Mutating a minibinder against a sea urchin sulfotransferase domain

The site on this sulfotransferase domain-containing protein from Strongylocentrotus purpuratus poses a mixed chemical problem. A beta strand offers backbone hydrogen bonds, the surrounding surface carries aliphatic and aromatic side chains, and acidic and basic residues lie close together around the rim. A binder has to meet all three kinds of chemistry with a single fold.

The target sequence is: MTETSQYVIARVESKRRLKAFLDDDLKIIVVIRDPVTRAVSDYVHKLIEVFHGSLPRNESFPITHEGDVLRESIKDTIIDVSTGRLGDGQQLVRLGQYITDLRGLMEVYSRDQLHILDGEAFIEDPLPSLQRVETFLGVPKFYKRDHFRANPQTGFYCAHVPERPFYHCANPKLKGRPHPTLDDDSEGKLRDYYRPFNLQLAKEFDLDFPWLCQ

The starting design, a minibinder of 66 residues, is: MVEERVIRFEDGRRVVYRTYRTEDGSEVPLLVIYFDPEGRPVLAIISDDVELFFFLASALLRRLRR

In silico complex, binder last:
Amino acid sequence: MTETSQYVIARVESKRRLKAFLDDDLKIIVVIRDPVTRAVSDYVHKLIEVFHGSLPRNESFPITHEGDVLRESIKDTIIDVSTGRLGDGQQLVRLGQYITDLRGLMEVYSRDQLHILDGEAFIEDPLPSLQRVETFLGVPKFYKRDHFRANPQTGFYCAHVPERPFYHCANPKLKGRPHPTLDDDSEGKLRDYYRPFNLQLAKEFDLDFPWLCQ
Amino acid sequence: MVEERVIRFEDGRRVVYRTYRTEDGSEVPLLVIYFDPEGRPVLAIISDDVELFFFLASALLRRLRR
């Protein structure tokens, strides 16, 4: 099945679309997050789609656009109740295997055209991440500490430039949904599942994000 | 369904947003591509987080306006 979510960026269709730009000079920034956090956030997003009537159903349960059967909890969605094991055939789980998609990108582009940005670090403090992007793009340094303030209601930073209006805040309408608590057992199973992929990702792409070792 | 929005600048630069629209009308970004005044693609941004996507794209838009 062809994936349509924002998480399928390096899949065959996205690769073909990017390749059509004929672009030895194209630079690509890919933002990735802790895959456990990504799975929880994706589940919450799918629940919002169910609430708004946006997902088709089989007889008893909504089906995501990726083909997953969506259950009443993330645990029931990702854990096979009969075995107690992670159901790793679900796209909700598999979309956190970033190394597959990034290898797909490297079939078309060189590594020096790609900057992989740690979304967790960016959430915590956008400045170091933006400065690394400025270096990657080859543009003069602009962003400084006094350009950023956290929005106390969302936890996301707004960039503020005292000398000029600055229109770079996270849009509350696109975010701010509550996240369910993932139980320790399900989290452990997800961590165990992702660990070999994350270690390979860190090695192949020379990444040092703290969550890659968990 | 996948949709495109285009923002054009007076100097010929373009930013193309490709988004996925849910049946309830919500818009989820898939990627952003920046084009220079000559029409060449110079930057693509890919993210699985909507807030990070828009924050990063907006911050970089200022850097690309020169």

Every structure and outcome here reflects how a predictive model sees the interface, and none comes from an experiment.

At the start, the binder's fourth strand pairs with target Lys27, Ile29 and Val31, while its helix runs across target Phe122, Leu130 and Tyr143. Each variant is made from the best design so far, the incumbent, and compared with it. Mutations always refer to binder residues.

The first variant, Pro41→Val, comes out behind in the prediction. Pro41 sits in the loop leading into the fourth strand and rests against target Phe21. With valine, the binder cannot be placed reliably, so there are no new contacts to read. Valine is also nonpolar, which suggests that the proline ring, with its restraint on the backbone, supplies something that hydrophobicity alone does not.

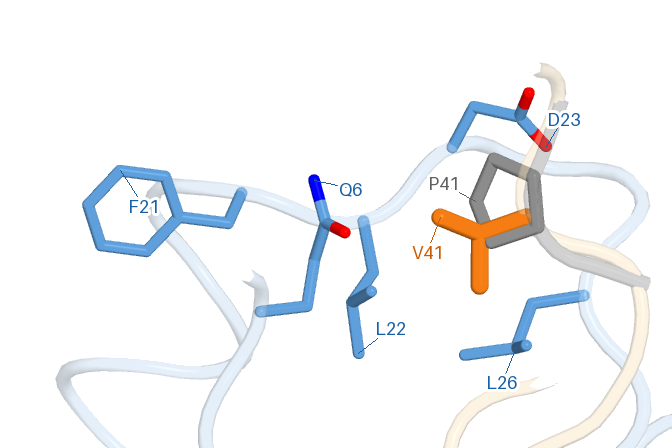
Pro41→Val is shown near target Phe21, Leu22 and Leu26, with the old side chain in gray, the new one in orange and target residues in blue. In every panel, a dashed line is a polar contact in that particular model; a bond that most other predictions lack is treated as absent in the text.

Leu30→Met + Glu51→Asp finishes about level with the incumbent. On the third strand, Leu30 grazes target Ser5, and methionine grazes Ser14 instead. In the helix, Glu51 lies against target Ala170, Leu174 and Lys175, whereas the shorter aspartate keeps only Lys175. Both mutations preserve the character of the side chain, which may explain the lack of net change. Neither is carried forward.

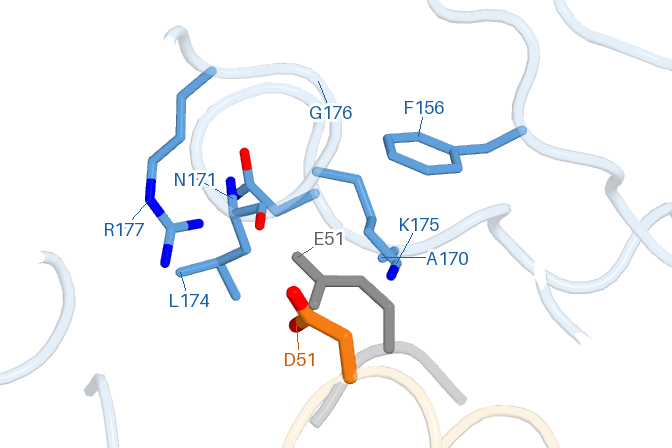
Glu51→Asp is shown with target residues including Ala170, Leu174 and Lys175.

With Phe54→Asn, the modelled interaction is essentially unchanged. This helix phenylalanine has no consistent partner on the target, and asparagine only brushes target His168. There appears to be little contact to lose here in the starting design, which remains the incumbent.

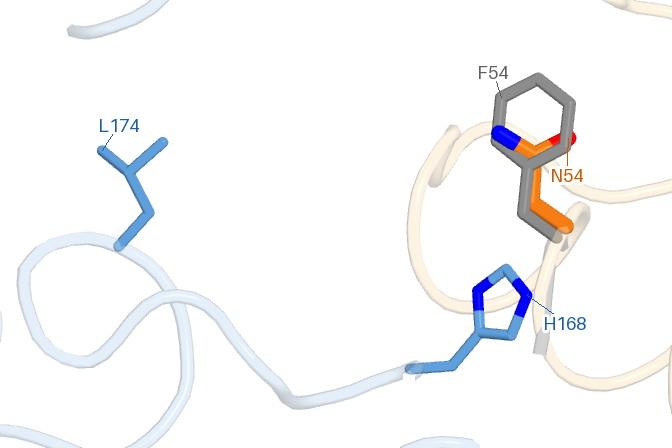
Phe54→Asn appears beside target His168 and Leu174.

Ser47→His is predicted to destabilize the complex. Ser47 lies just past the fourth strand, against target Val31, and the histidine variant yields no trustworthy arrangement of the two chains. An imidazole ring may be too bulky where the strands run so close, although no contacts are available to confirm this. Serine stays.

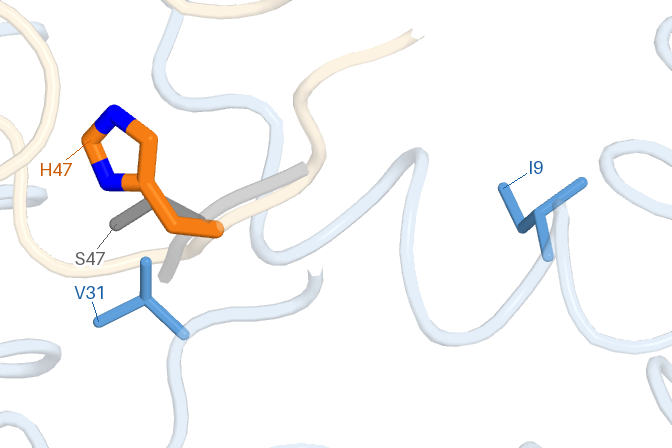
Ser47→His is drawn with target Ile9 and Val31.

Arg62→Glu comes out ahead in the prediction. The original arginine, late in the helix, presses against target Arg164 and so brings two positive charges together. Glutamate forms a salt bridge with that arginine and also touches target Val161. There are apparent costs, since Glu62 is near the acidic target Glu163 and binder Arg65 now approaches target Arg164. Turning a direct repulsion into an attraction seems to outweigh them, and this variant becomes the incumbent.

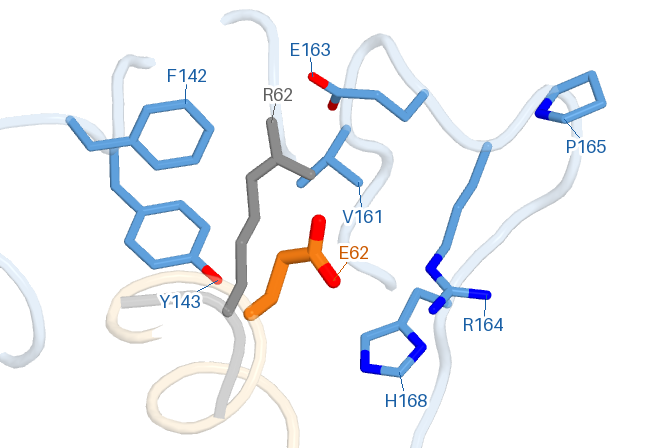
Arg62→Glu is shown among target residues including Val161, Glu163 and Arg164.

Under Val50→Pro + Leu52→Ala, the modelled interaction gets stronger. Position 50 begins the helix and only skims target Leu174, as either valine or proline. Leu52 reaches target Val31, Arg33, Gly119, Phe122 and Ile123; alanine keeps just Phe122 and Ile123, while binder Glu51 gains contact with Ile123.

Proline often suits the first turn of a helix, where its missing amide hydrogen costs little, and a smaller residue at 52 might let the helix settle more comfortably. Neither mutation is tested alone, so the credit cannot be divided. Both pass into the new incumbent.

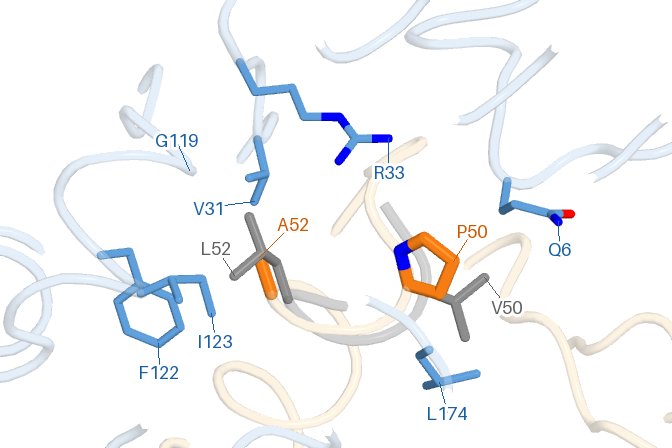
Val50→Pro + Leu52→Ala is shown with target residues including Val31, Phe122, Ile123 and Leu174.

Arg63→Asp is far inferior by the score. Near the end of the helix, Arg63 forms a salt bridge with target Glu134, donates a hydrogen bond to the backbone of Pro140, and lies along Val139 and Phe142. Aspartate loses both polar interactions and puts a negative charge beside Glu134. The binder shifts, and its distant Glu23 and Asp24 leave target His52. Arg63 is retained. Neighboring positions 62 and 63 seem to need opposite charges because they face oppositely charged partners.

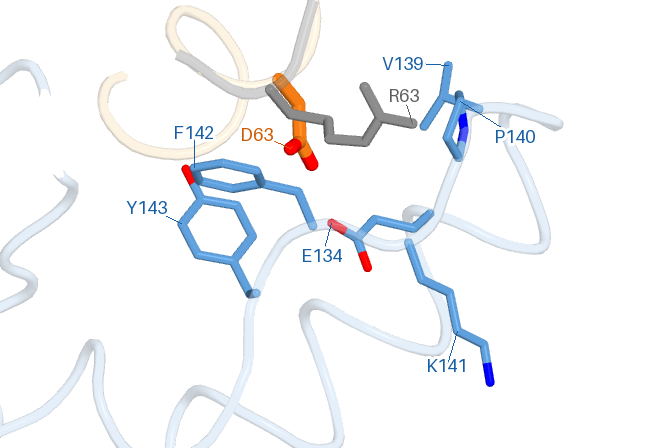
Arg63→Asp appears with target residues including Glu134, Pro140 and Phe142.

Val42→Leu falls behind the incumbent in the prediction and is dropped. Either residue makes the same backbone hydrogen bond from the fourth strand to target Lys27. Elsewhere, binder Arg40 and Asp48 lose their salt bridges to target Asp23 and Arg38, respectively, though Asp48 gains a backbone hydrogen bond to target Val31. The local contact does not explain the result. One possibility is that valine, which branches at its beta carbon, favors the strand conformation more than leucine does.

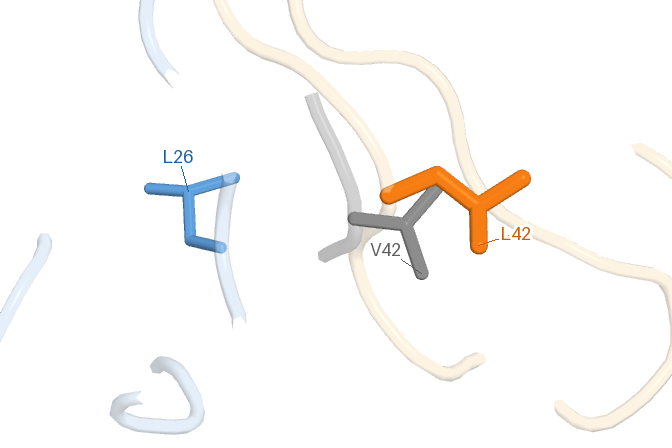
Val42→Leu is drawn next to target Leu26.

The modelled interaction gets weaker with Ser26→Lys. Serine, on the third strand, makes glancing contact with target Arg177, while lysine finds no lasting partner. The salt bridges from binder Arg40 and Asp48 disappear here too. A positive side chain near a target arginine could be unfavorable, but the model shows no direct repulsion, so this explanation is tentative. The incumbent stands.

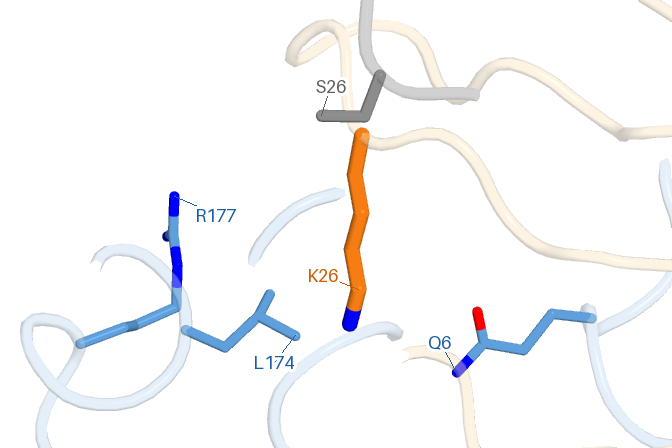
Ser26→Lys is shown with target Gln6, Leu174 and Arg177.

Phe54→Val proves inferior by the score. In the current incumbent, Phe54 leans on target Leu174; valine contacts target His168 instead. Asparagine was tolerated here earlier, so an aromatic ring is not always required. The ring may matter more now that it has a partner, or beta-branched valine may sit poorly in the helix. The two variants were made on different backgrounds and cannot settle the question. Phenylalanine is kept.

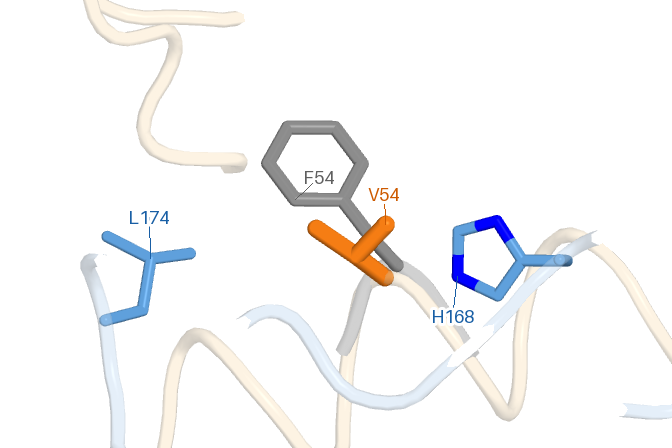
Phe54→Val appears alongside target His168 and Leu174.

Ile45→Asn is predicted to destabilize the complex severely. Ile45 belongs to the fourth strand and sets its hydrocarbon side chain against target Ile29. Asparagine only grazes Ile29 and Val31, the binder moves, and its Phe55 loses contact with target Phe148. A polar amide probably gives up water here without finding good hydrogen bond partners, and it is also a poorer strand former. The mutation is discarded.

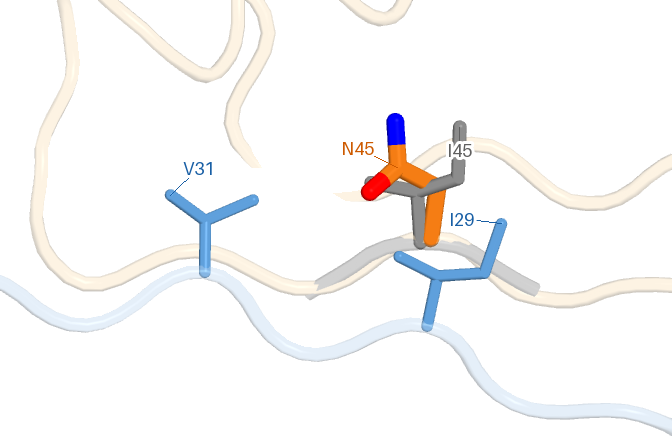
Ile45→Asn is drawn with target Ile29 and Val31.

Leu43→Ile is predicted to stabilize the complex. Leucine at this fourth-strand position touches target Lys27, Ile29 and Leu137, while isoleucine keeps only Leu137. The gains appear farther across the sheet, where binder Tyr20, Val28 and Leu30 meet target Gln6, Tyr7 and Ala10, respectively.

Beta branching may steady the strand and adjust how the whole sheet sits, which shows why it pays to look beyond the mutated residue. The salt bridge from binder Arg40 to target Asp23 is lost here as well, so that loss alone is a poor guide to outcomes. Ile43 joins the incumbent.

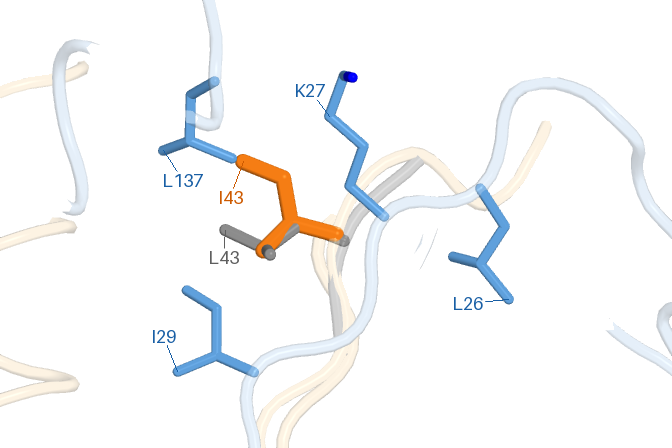
Leu43→Ile is shown with target Leu26, Lys27, Ile29 and Leu137.

Pro41→Arg comes out far behind in the prediction. The contact with target Phe21 gives way to marginal ones with Leu137 and Val139. As the binder changes position, its Ile45 loses target Ile29 and its Leu30 loses target Ala10. As with valine, removing proline may disturb the entry into the pairing strand, and the charged group is also a poor match for a nonpolar contact. Proline remains.

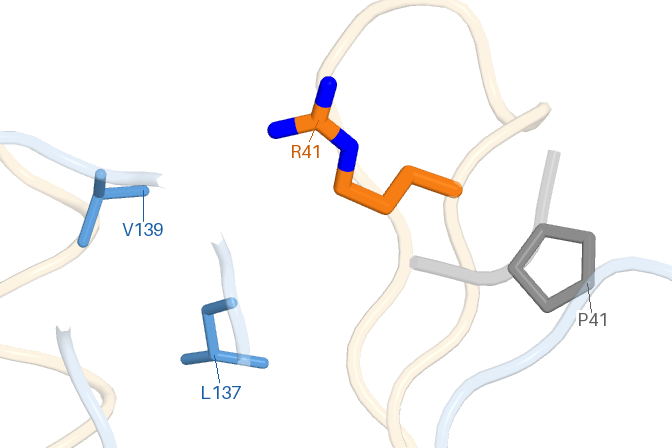
Pro41→Arg is shown near target Leu137 and Val139, with the old binder overlaid on the new pose.

For Val42→Leu + Ile46→His, the modelled interaction gets much weaker. Both positions keep their backbone hydrogen bonds to the target strand. However, Ile46 nestles against target Leu18 and Val30, whereas histidine contacts Tyr7 instead, and binder Val28 loses its own contact with that tyrosine. Val42→Leu alone was less damaging on an earlier incumbent, so losing the nonpolar fit at 46 probably adds to the harm, though histidine is not tested by itself. Neither mutation is kept.

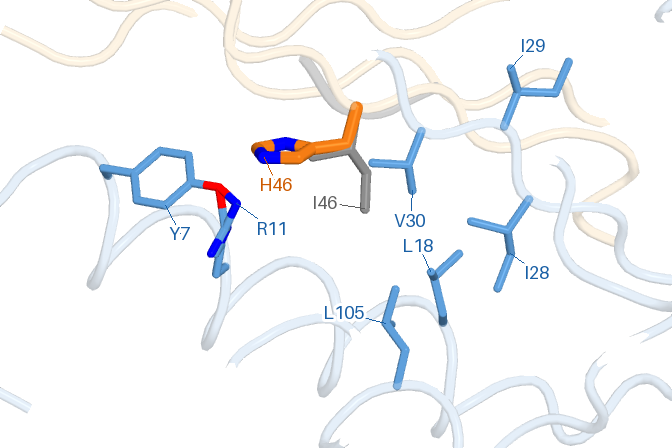
Ile46→His appears among target residues including Tyr7, Leu18 and Val30.

Phe55→Trp + Glu62→Ile is greatly inferior by the score. Phe55 occupies a pocket lined by target Phe122, Pro126, Phe148, Ala159 and His168. Tryptophan keeps these neighbors and adds Tyr157, Cys158, Cys169 and Ala170. Ile62 touches target Val161 and Arg164 but cannot form glutamate's salt bridge. The larger ring may crowd the pocket, the lost charge pair may be responsible, or both may contribute. A longer list of contacts need not mean a better fit, and the incumbent holds.

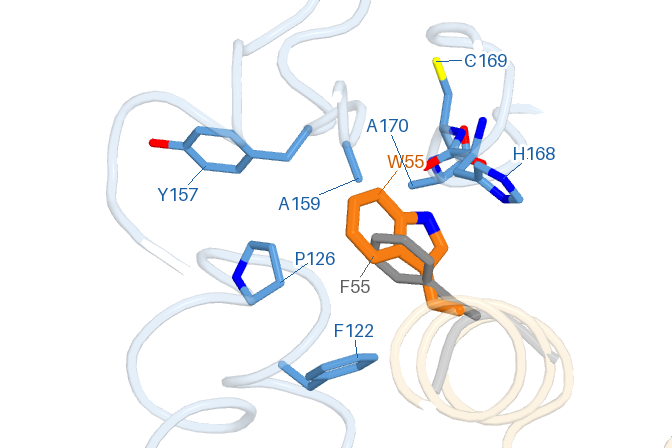
Phe55→Trp is drawn with target residues including Phe122, Pro126, Tyr157 and His168.

Pro41→Asp is predicted to destabilize the complex substantially and is set aside. Aspartate gives up the contact with target Phe21 and finds no stable replacement. The binder again shifts, separating its Tyr20 and Leu30 from target Gln6 and Ala10. Nonpolar, positive and negative replacements have all fared worse here, which points to the shape and rigidity of proline as the likely common factor.

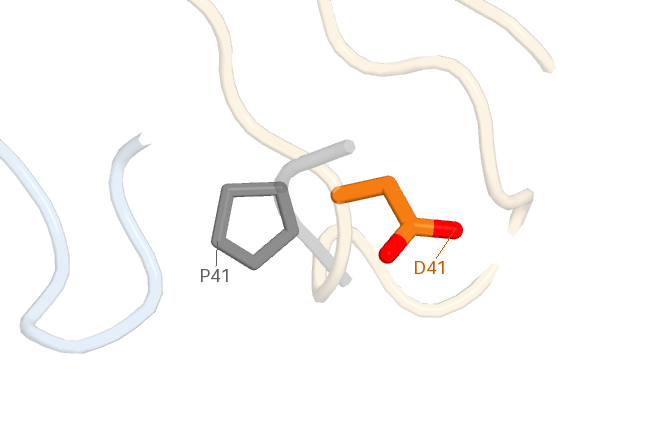
Pro41→Asp is shown with the old binder overlaid on the new pose and no target residue near enough to draw.

The best design overall carries Leu43→Ile + Val50→Pro + Leu52→Ala + Arg62→Glu. It comes out far ahead of the start in the prediction, and its interface is modelled with confidence.

Its sequence is: MVEERVIRFEDGRRVVYRTYRTEDGSEVPLLVIYFDPEGRPVIAIISDDPEAFFFLASALLERLRR

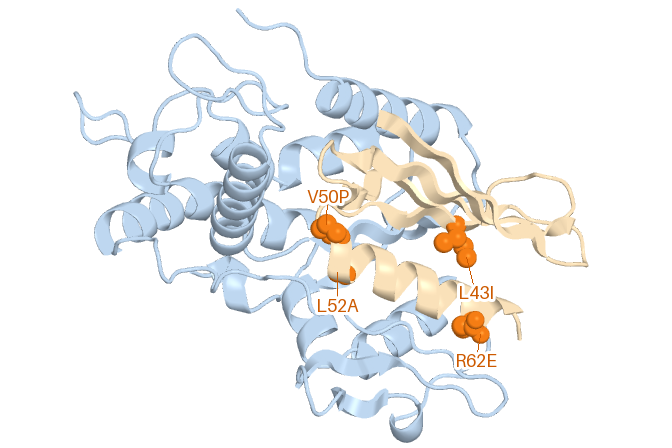
The whole final complex is shown with the target in pale blue, the binder in pale orange and the side chains that differ from the start as orange spheres.

The predictions favor a binder that pairs its residues 42 to 46 with the target strand from Lys27 to Val31. Nonpolar, beta-branched side chains suit this segment: Val42, Ile43 against target Leu137, Ile45 against target Ile29, and Ile46 against target Leu18 and Val30. The strand does best with Pro41 before it, resting on target Phe21, and the small Ser47 after it.

Along the helix, the favored design combines Pro50 with Ala52, keeps Phe54, and presents Phe55 and Leu56 to the nonpolar surface around target Phe122. Charges are matched individually, with binder Glu62 facing target Arg164 and binder Arg63 facing target Glu134. The predictions argue against replacing Pro41, putting polar side chains or leucine in place of the strand's beta-branched residues, or setting like charges against the main partners of 62 and 63. They also disfavor histidine at 47, lysine at 26, valine at 54, and tryptophan at 55 together with isoleucine at 62.